Client: My target is a DUF4224 domain-containing protein from Entomomonas, with this sequence: MSEVLDEDDVFRLTRRKHTKPQREVLDAMGIRYFVHPVDNVIIIPKSSIQIEDKTKVKRQPKWNDNG

My starting antibody Fv, numbered sequentially along each chain, is: VH: QVKLVESGGGVVQPGRSLRLSCEASGFTVSSSNMHWVRQAPGKGLEWVAVIRDDDGRKYYADSVKGRFTISRDNSKNTVFMQMDSLRAEDTAVYYCHRFFILIDGALDYWGQGTLVTVSS VL: DIQMTQSPSTLSASVGDRVTITCRASQFIYSLLAWYQQKPGKAPKLLIYKADELESGVPSRFSGSGSETHFTLTISSLQPDDVATYYCQELFVKSSTFGQGTKVEIK

Co-folded model of the target and the binder:
Amino acid sequence: MSEVLDEDDVFRLTRRKHTKPQREVLDAMGIRYFVHPVDNVIIIPKSSIQIEDKTKVKRQPKWNDNG
Amino acid sequence: QVKLVESGGGVVQPGRSLRLSCEASGFTVSSSNMHWVRQAPGKGLEWVAVIRDDDGRKYYADSVKGRFTISRDNSKNTVFMQMDSLRAEDTAVYYCHRFFILIDGALDYWGQGTLVTVSS
Amino acid sequence: DIQMTQSPSTLSASVGDRVTITCRASQFIYSLLAWYQQKPGKAPKLLIYKADELESGVPSRFSGSGSETHFTLTISSLQPDDVATYYCQELFVKSSTFGQGTKVEIK
Repeated sequence: MSEVLDEDDVFRLTRRKHTKPQREVLDAMGIRYFVHPVDNVIIIPKSSIQIEDKTKVKRQPKWNDNG
Repeated sequence: QVKLVESGGGVVQPGRSLRLSCEASGFTVSSSNMHWVRQAPGKGLEWVAVIRDDDGRKYYADSVKGRFTISRDNSKNTVFMQMDSLRAEDTAVYYCHRFFILIDGALDYWGQGTLVTVSS
Repeated sequence: DIQMTQSPSTLSASVGDRVTITCRASQFIYSLLAWYQQKPGKAPKLLIYKADELESGVPSRFSGSGSETHFTLTISSLQPDDVATYYCQELFVKSSTFGQGTKVEIK
């Protein structure tokens, strides 16, 4: 299984076909993504949108925040 | 099973402070955007604040900016809201809200709410 | 930030009527809009996300439409169980503003 969203999933998430509006939607949603440096393809790790509802946690906070 | 439990509400005088807690179970608070939403008695929903899952950035409604602070303690799986300089218009039920859009659905979980009453 | 203007404020209709509630954003929000139902004494419940996607378990008489700045929630045949207050919310993470709500009543 791929560790990143495929093109169909990116479209279903953003409802946009082009990279710039896709990034605008992802930024508005607050979803972490990367842009491939060579071809500017958007890379969305499955961990950015897949939240485990129970015991096992793969994502860890990158920071401690005491607001 | 996902569960959110708010606590820390009460009756306070204007100018005083309260700290609300939202204890989560069934998921890790750092893995979701976590929001506070309030509703004054007989009034509509008002979004108050969010702490983001990725970098912990915080955003606030203009009505509370500078007075309220959202935070989280991952070791306790708890989100907090420190409410300073409380005003009568802050009187509301405060909900902890987990919201996240998935490819084929959304995560939409609310706590039961905790009542904050600001009056003399 | 983003203002969400919801209309009407109160709506009274008969069982079986088609009911339409509108929500307008003060700026372009793509399809990043949700609709919620709230009954007295309860937390809100998500009906629709991304403007037109029906949340699991929500009756098919509910539908959403719109994009950009103008959005509608439609109940194709109003039922007694649909008496509630309805809210739209824009889904930009930085603002997440709710509309002021529409109370739906049976006359």

How does it sit?

Consultant: Every structure and binding outcome here comes from computation rather than experiment. The light chain lies along a target helix, with Tyr30, Leu32, Phe92 and Val93 covering Glu24, Val25, Ala28 and Met29. Light Asp52 and Glu53 form salt bridges with target Arg15. In the third heavy-chain loop, Ile101 touches target Met29, Ile103 rests against Leu5, Asp9, Arg12 and Ile49, and Asp104 pairs with Arg12.

Client: For the first trial, does light Tyr30Arg give the target a stronger partner?

Consultant: No, a far weaker one is predicted. The tyrosine hydrogen-bonds to target Glu24 and packs against it and Val25. Arginine could in principle pair with that glutamate, but the variant finds no reliable pose, suggesting that the ring matters. The start remains the working design.

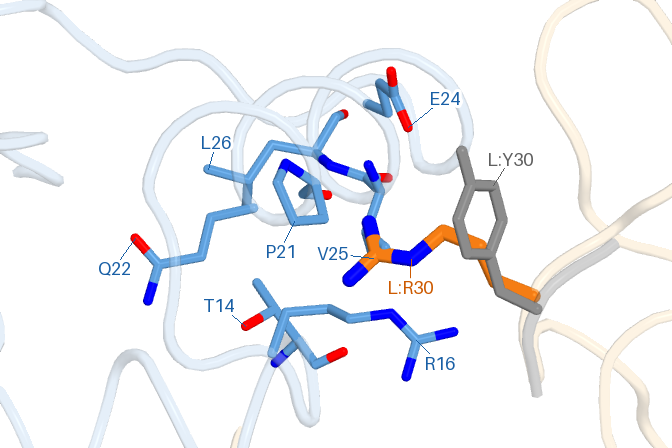
Light Tyr30Arg overlaid on the earlier pose near target Glu24 and Val25, with the old side chain gray, the new one orange and target residues blue. Only one of the repeated predictions is pictured each time, with dashes for its possible hydrogen bonds; the text counts only contacts that most of the models share.

Client: Should I expect heavy Phe27Leu, Ile101Asn and Asp104Glu to boost binding?

Consultant: No, expect a steep decline. Phe27 only grazes target Glu52, while Ile101 packs on Met29 and Asp104 pairs with Arg12. No dependable pose emerges. A polar amide beside methionine is a plausible culprit, but the three replacements cannot be separated.

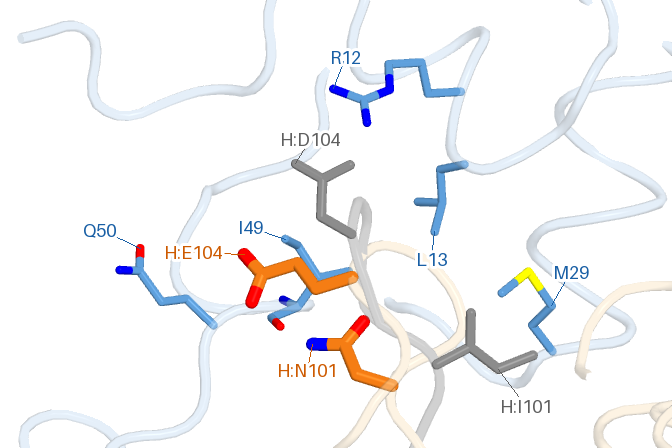
Heavy Ile101Asn and Asp104Glu overlaid on the earlier pose, near target Met29 and Arg12.

Client: Will the target be bound less tightly after heavy Ile103Thr with light Tyr30Gly and Phe92Leu?

Consultant: Yes, much less tightly, by prediction. These positions cover the target's Leu5 patch, Glu24 and Val25, and Ala28, respectively. Each loses nonpolar surface, which may explain why no convincing pose remains.

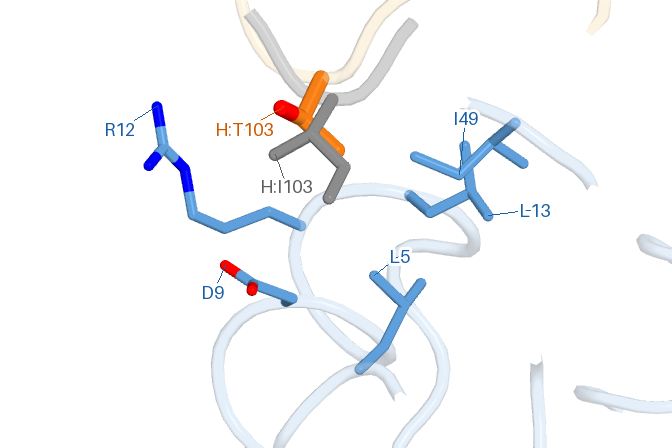
Heavy Ile103Thr overlaid on the earlier pose among target Leu5, Asp9, Arg12 and Ile49.

Client: What do heavy Gly26Asp and Leu102Phe with light Phe92Leu do to affinity?

Consultant: They reduce predicted affinity. Light Leu92 still touches target Ala28, heavy Phe102 reaches Val57, and heavy Asp26 brushes Lys54 and Lys56. However, the pose moves, separating heavy Ile101 from target Met29 and heavy Asp104 from Arg12. Those losses may outweigh the new contacts.

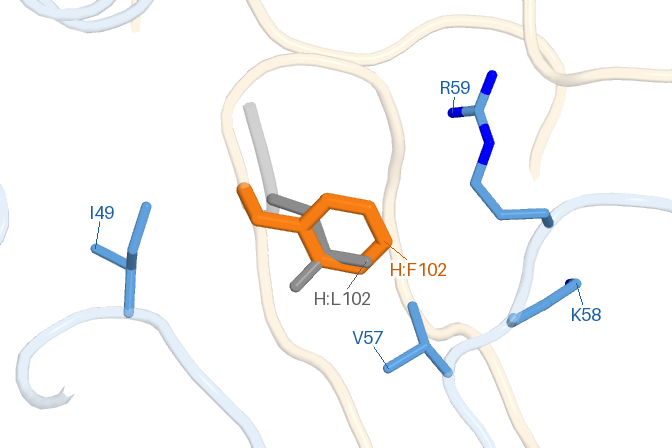
Heavy Leu102Phe near target Ile49 and Val57, with the old binder overlaid on the new pose.

Client: Predict how heavy Asn33His, Ile103Val and Leu107Ile affect complex formation.

Consultant: It is predicted to be favoured, so this becomes the working design. Asn33 makes no steady contact, whereas His33, in a shifted pose, hydrogen-bonds to the backbone of target Met29 and Gly30. Val103 keeps target Leu5, Asp9 and Arg12 but gives up Ile49, and position 107 lets go of Ile51. Histidine's reach to exposed backbone at the helix end is an appealing explanation, though the trial doesn't isolate it.

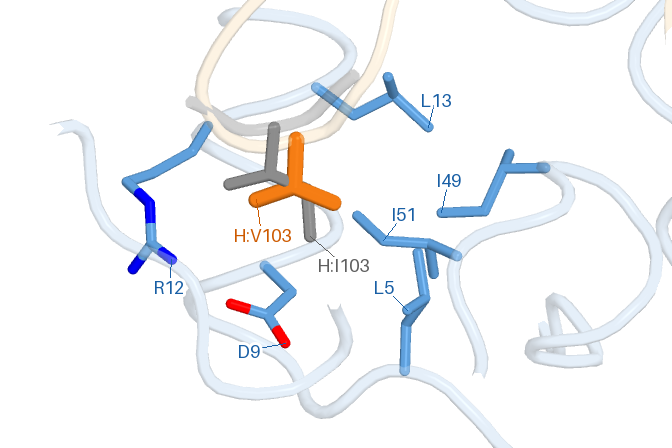
Heavy Ile103Val near target Leu5, Asp9, Arg12 and Ile49, with the old binder overlaid on the new pose.

Client: Does light Ser31Glu make a stronger partner than that working design?

Consultant: Yes, a stronger one is predicted, and it carries forward. Serine hardly reaches target Arg15, while glutamate packs against it and forms a salt bridge with Arg16. A longer, negative side chain seems well matched to this positive loop.

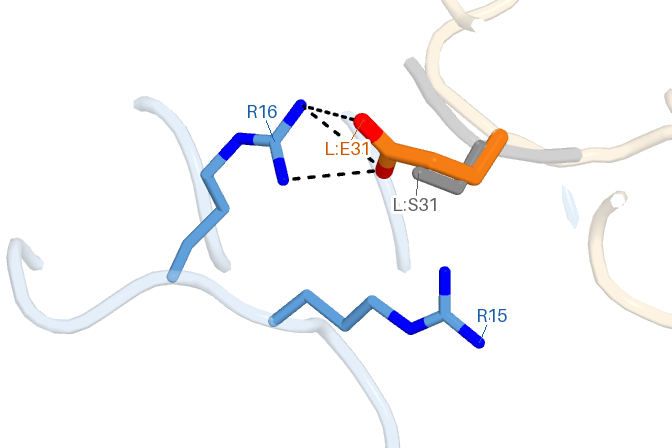
Light Ser31Glu beside target Arg15 and Arg16.

Client: Is heavy Arg52Tyr likely to boost binding?

Consultant: No, expect a large drop. In the working design, arginine packs on target Gly30 and hydrogen-bonds to its backbone. Tyrosine keeps only the packing. The pose also shifts, and light Val93 loses its backbone hydrogen bond to target Ala28 and its contacts with Met29 and Gly30. The rigid ring may fit this helix end poorly.

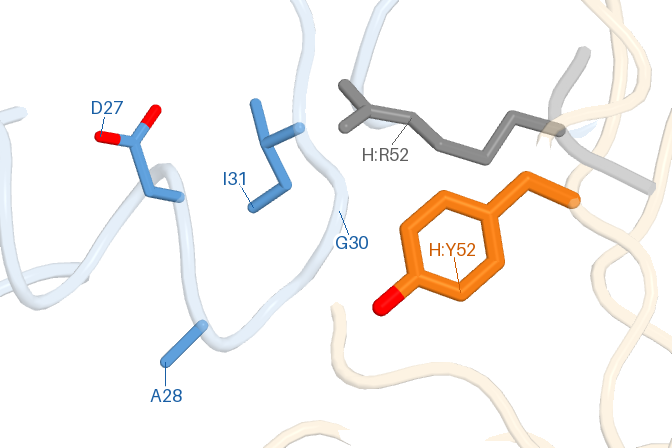
Heavy Arg52Tyr near target Ala28 and Gly30.

Client: Will heavy Asp54Asn with light Phe92Asp and Lys94Arg loosen the hold on the target?

Consultant: No, the modelled hold is about equally tight, so the working design stays. Heavy Asn54 drifts from target Arg32, light Asp92 still touches Ala28, and light Arg94 gains Asp27. Heavy Arg52 loses its hydrogen bond to target Gly30 without an overall cost, so that bond alone probably doesn't explain the previous trial.

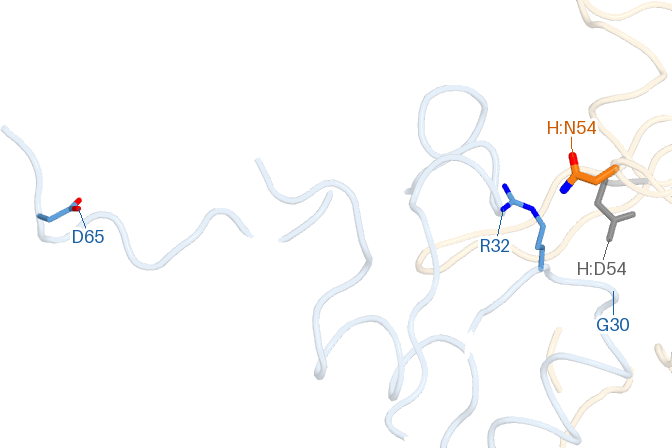
Heavy Asp54Asn near target Gly30 and Arg32.

Client: What happens to affinity with heavy Ser31Thr, Ser32Thr and Arg52Gly?

Consultant: Predicted affinity falls sharply. None of the new residues keeps a steady contact, so Ser32's hydrogen bond to target Gln50 and Arg52's hold on Gly30 both go. Heavy His33 and light Val93 also lose their bonds to the target backbone. Arg52 may help seat this whole region, although the threonines could share the blame.

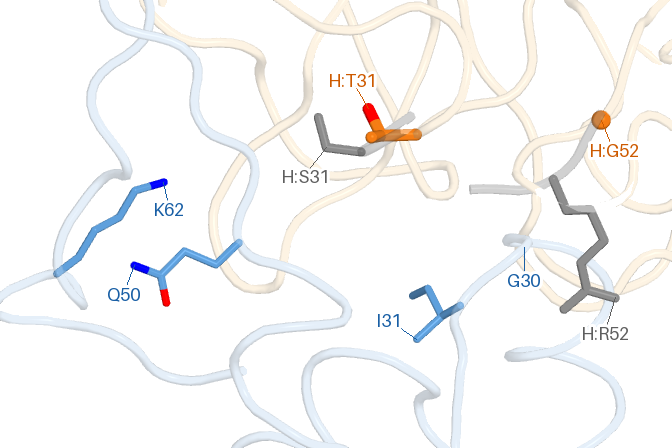
Heavy Ser31Thr and Arg52Gly near target Gln50 and Gly30.

Client: How should light Glu53Asp affect complex formation?

Consultant: It is predicted to leave it essentially unaffected, and isn't adopted. The shorter acid keeps the salt bridge with target Arg15, so either length appears to serve. A new bridge between heavy Arg98 and target Asp53 brings no evident gain.

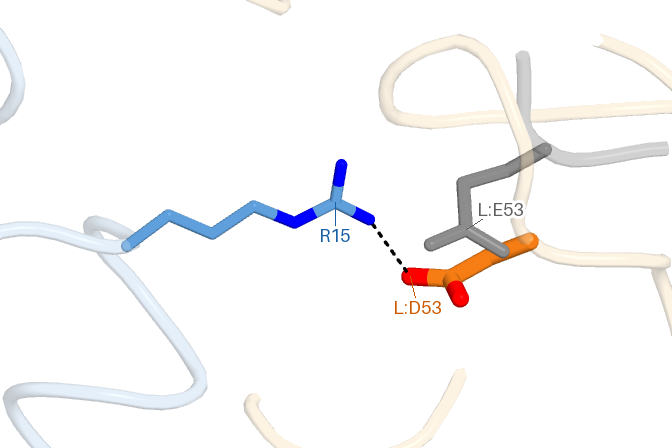
Light Glu53Asp beside target Arg15.

Client: Does heavy Asp54Phe give the target a stronger partner?

Consultant: No, an equivalent one in the predictions, so nothing changes. Both side chains pack on target Arg32. Heavy Phe100 gains target Ile51 while heavy Arg52 loses its bond to Gly30. Position 54 apparently doesn't need a negative charge.

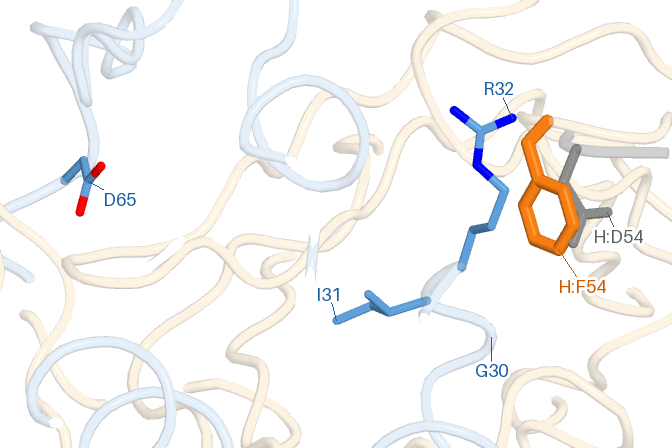
Heavy Asp54Phe beside target Arg32.

Client: Should I expect a boost from heavy Ile101Asp?

Consultant: No, expect much weaker binding. Aspartate still touches target Met29, but placing a charge against that nonpolar side chain probably costs it favourable contact with water. As the pose adjusts, heavy His33 loses its bond to target Gly30 and heavy Asp104 its bridge to Arg12.

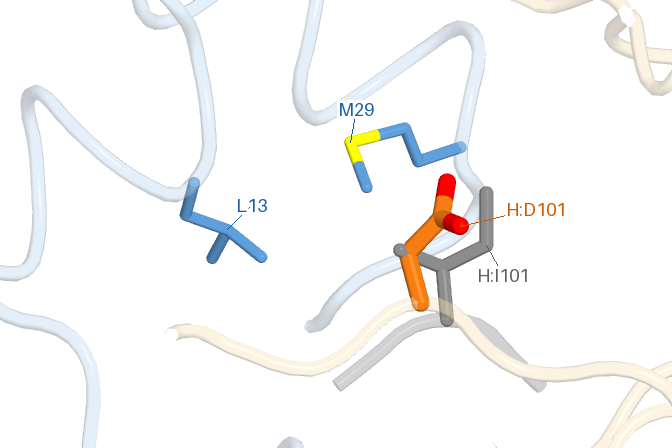
Heavy Ile101Asp near target Leu13 and Met29.

Client: Will the target be bound less tightly after light Tyr30Glu?

Consultant: Yes, far less tightly according to the model, which finds no trustworthy pose. Glutamate removes the ring lying on target Val25 and would put a negative charge near Glu24. Since arginine also fares badly here, the loss of tyrosine's shape and hydrogen bonding seems a better explanation than repulsion alone.

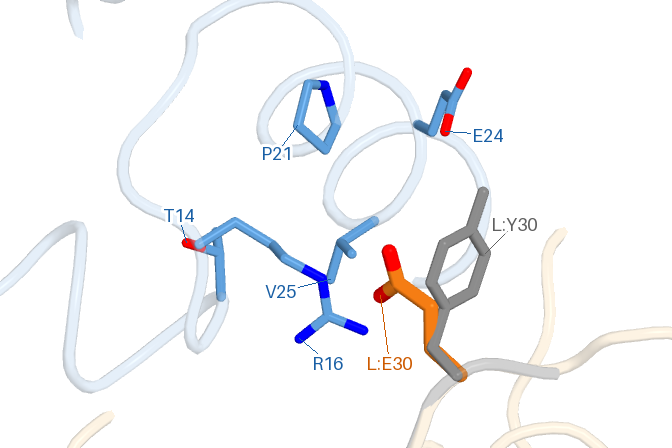
Light Tyr30Glu overlaid on the earlier pose near target Glu24 and Val25.

Client: What do heavy Ser32Ala and Ile107Leu with light Glu31Asp do to affinity?

Consultant: They leave predicted affinity about where it is, and aren't kept. Heavy Ala32 cannot make serine's hydrogen bond to target Gln50. Heavy position 107, which touches Gln50 in the working design, moves to Glu52. Light Asp31 bridges to target Arg15 instead of Arg16. Heavy His33 loses one backbone bond while heavy Arg98 gains one to target Ile51, so gains and losses may cancel.

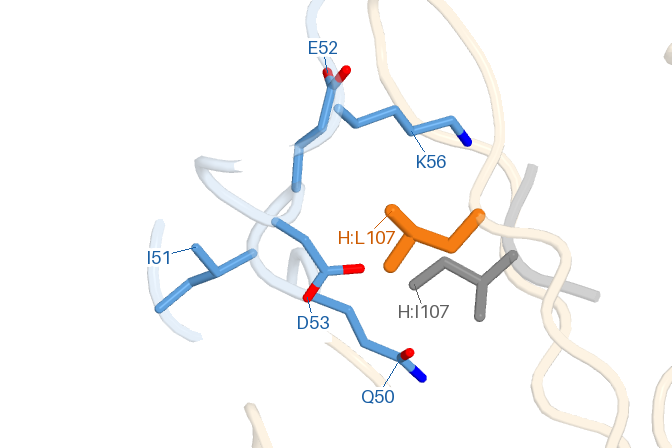
Heavy Ile107Leu near target Gln50 and Glu52.

Client: Predict the effect of heavy Val103Gln on complex formation.

Consultant: It is predicted to be strongly disfavoured. Valine packs on target Leu5, Asp9 and Arg12, while glutamine keeps only Asp9. Despite its charged residues, this patch seems to want a compact nonpolar group against the leucine and arginine's hydrocarbon stem.

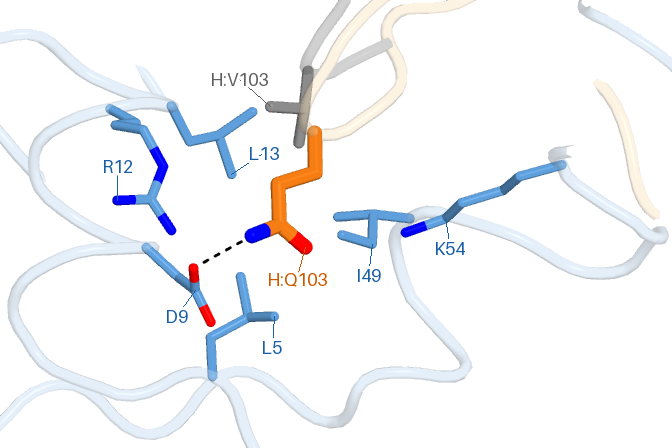
Heavy Val103Gln among target Leu5, Asp9 and Arg12.

Client: Does light Lys50Leu make a stronger partner?

Consultant: No, a weaker one is predicted. Leucine removes a positive charge close to target Arg15 and keeps the backbone hydrogen bond to it. But it cannot replace lysine's bonds to the backbone of target Arg12 and Leu13, and heavy Asp104 loses its bridge to Arg12. Those bonds are probably worth more than the repulsion costs.

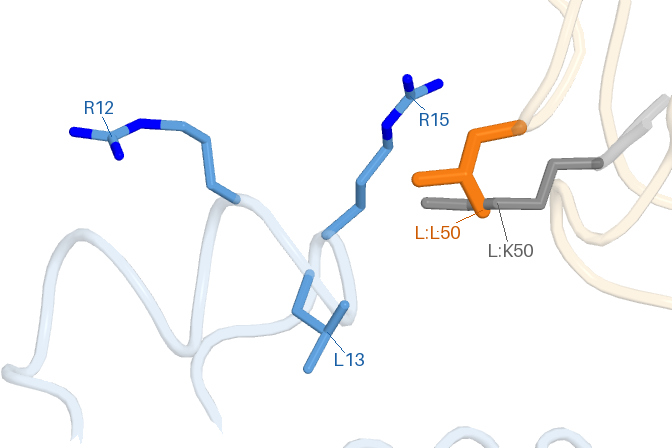
Light Lys50Leu near target Arg12, Leu13 and Arg15.

Client: Which design comes out best overall?

Consultant: The one carrying heavy Asn33His, Ile103Val and Leu107Ile plus light Ser31Glu. It is predicted to bind far better than the start, with a confidently modelled interface. Its sequence is: VH: QVKLVESGGGVVQPGRSLRLSCEASGFTVSSSHMHWVRQAPGKGLEWVAVIRDDDGRKYYADSVKGRFTISRDNSKNTVFMQMDSLRAEDTAVYYCHRFFILVDGAIDYWGQGTLVTVSS VL: DIQMTQSPSTLSASVGDRVTITCRASQFIYELLAWYQQKPGKAPKLLIYKADELESGVPSRFSGSGSETHFTLTISSLQPDDVATYYCQELFVKSSTFGQGTKVEIK

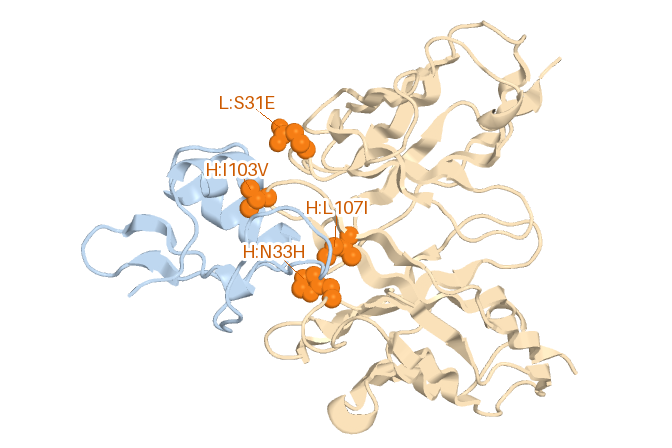
The final complex, with the target pale blue, the binder pale orange and side chains that differ from the start as orange spheres.

Client: What does this target want from a binder?

Consultant: The predictions favor tyrosine at light 30 against target Glu24 and Val25, and nonpolar side chains at heavy 101 and 103 against Met29 and the Leu5 patch. They favor acids at light 31, 52 and 53 around target Arg15 and Arg16, with heavy Asp104 facing Arg12, though light 52 is never varied and heavy 104 never alone. They also favor keeping the residues that grip target backbone: light Lys50 at Arg12 and Leu13, and heavy His33, heavy Arg52 and light Val93 around Ala28 to Gly30.

Heavy 54 looks permissive, and light 53 accepts either acid. The predictions argue against charges at light 30 or heavy 101, glutamine at heavy 103, tyrosine at heavy 52, and trading light Lys50 for a nonpolar residue.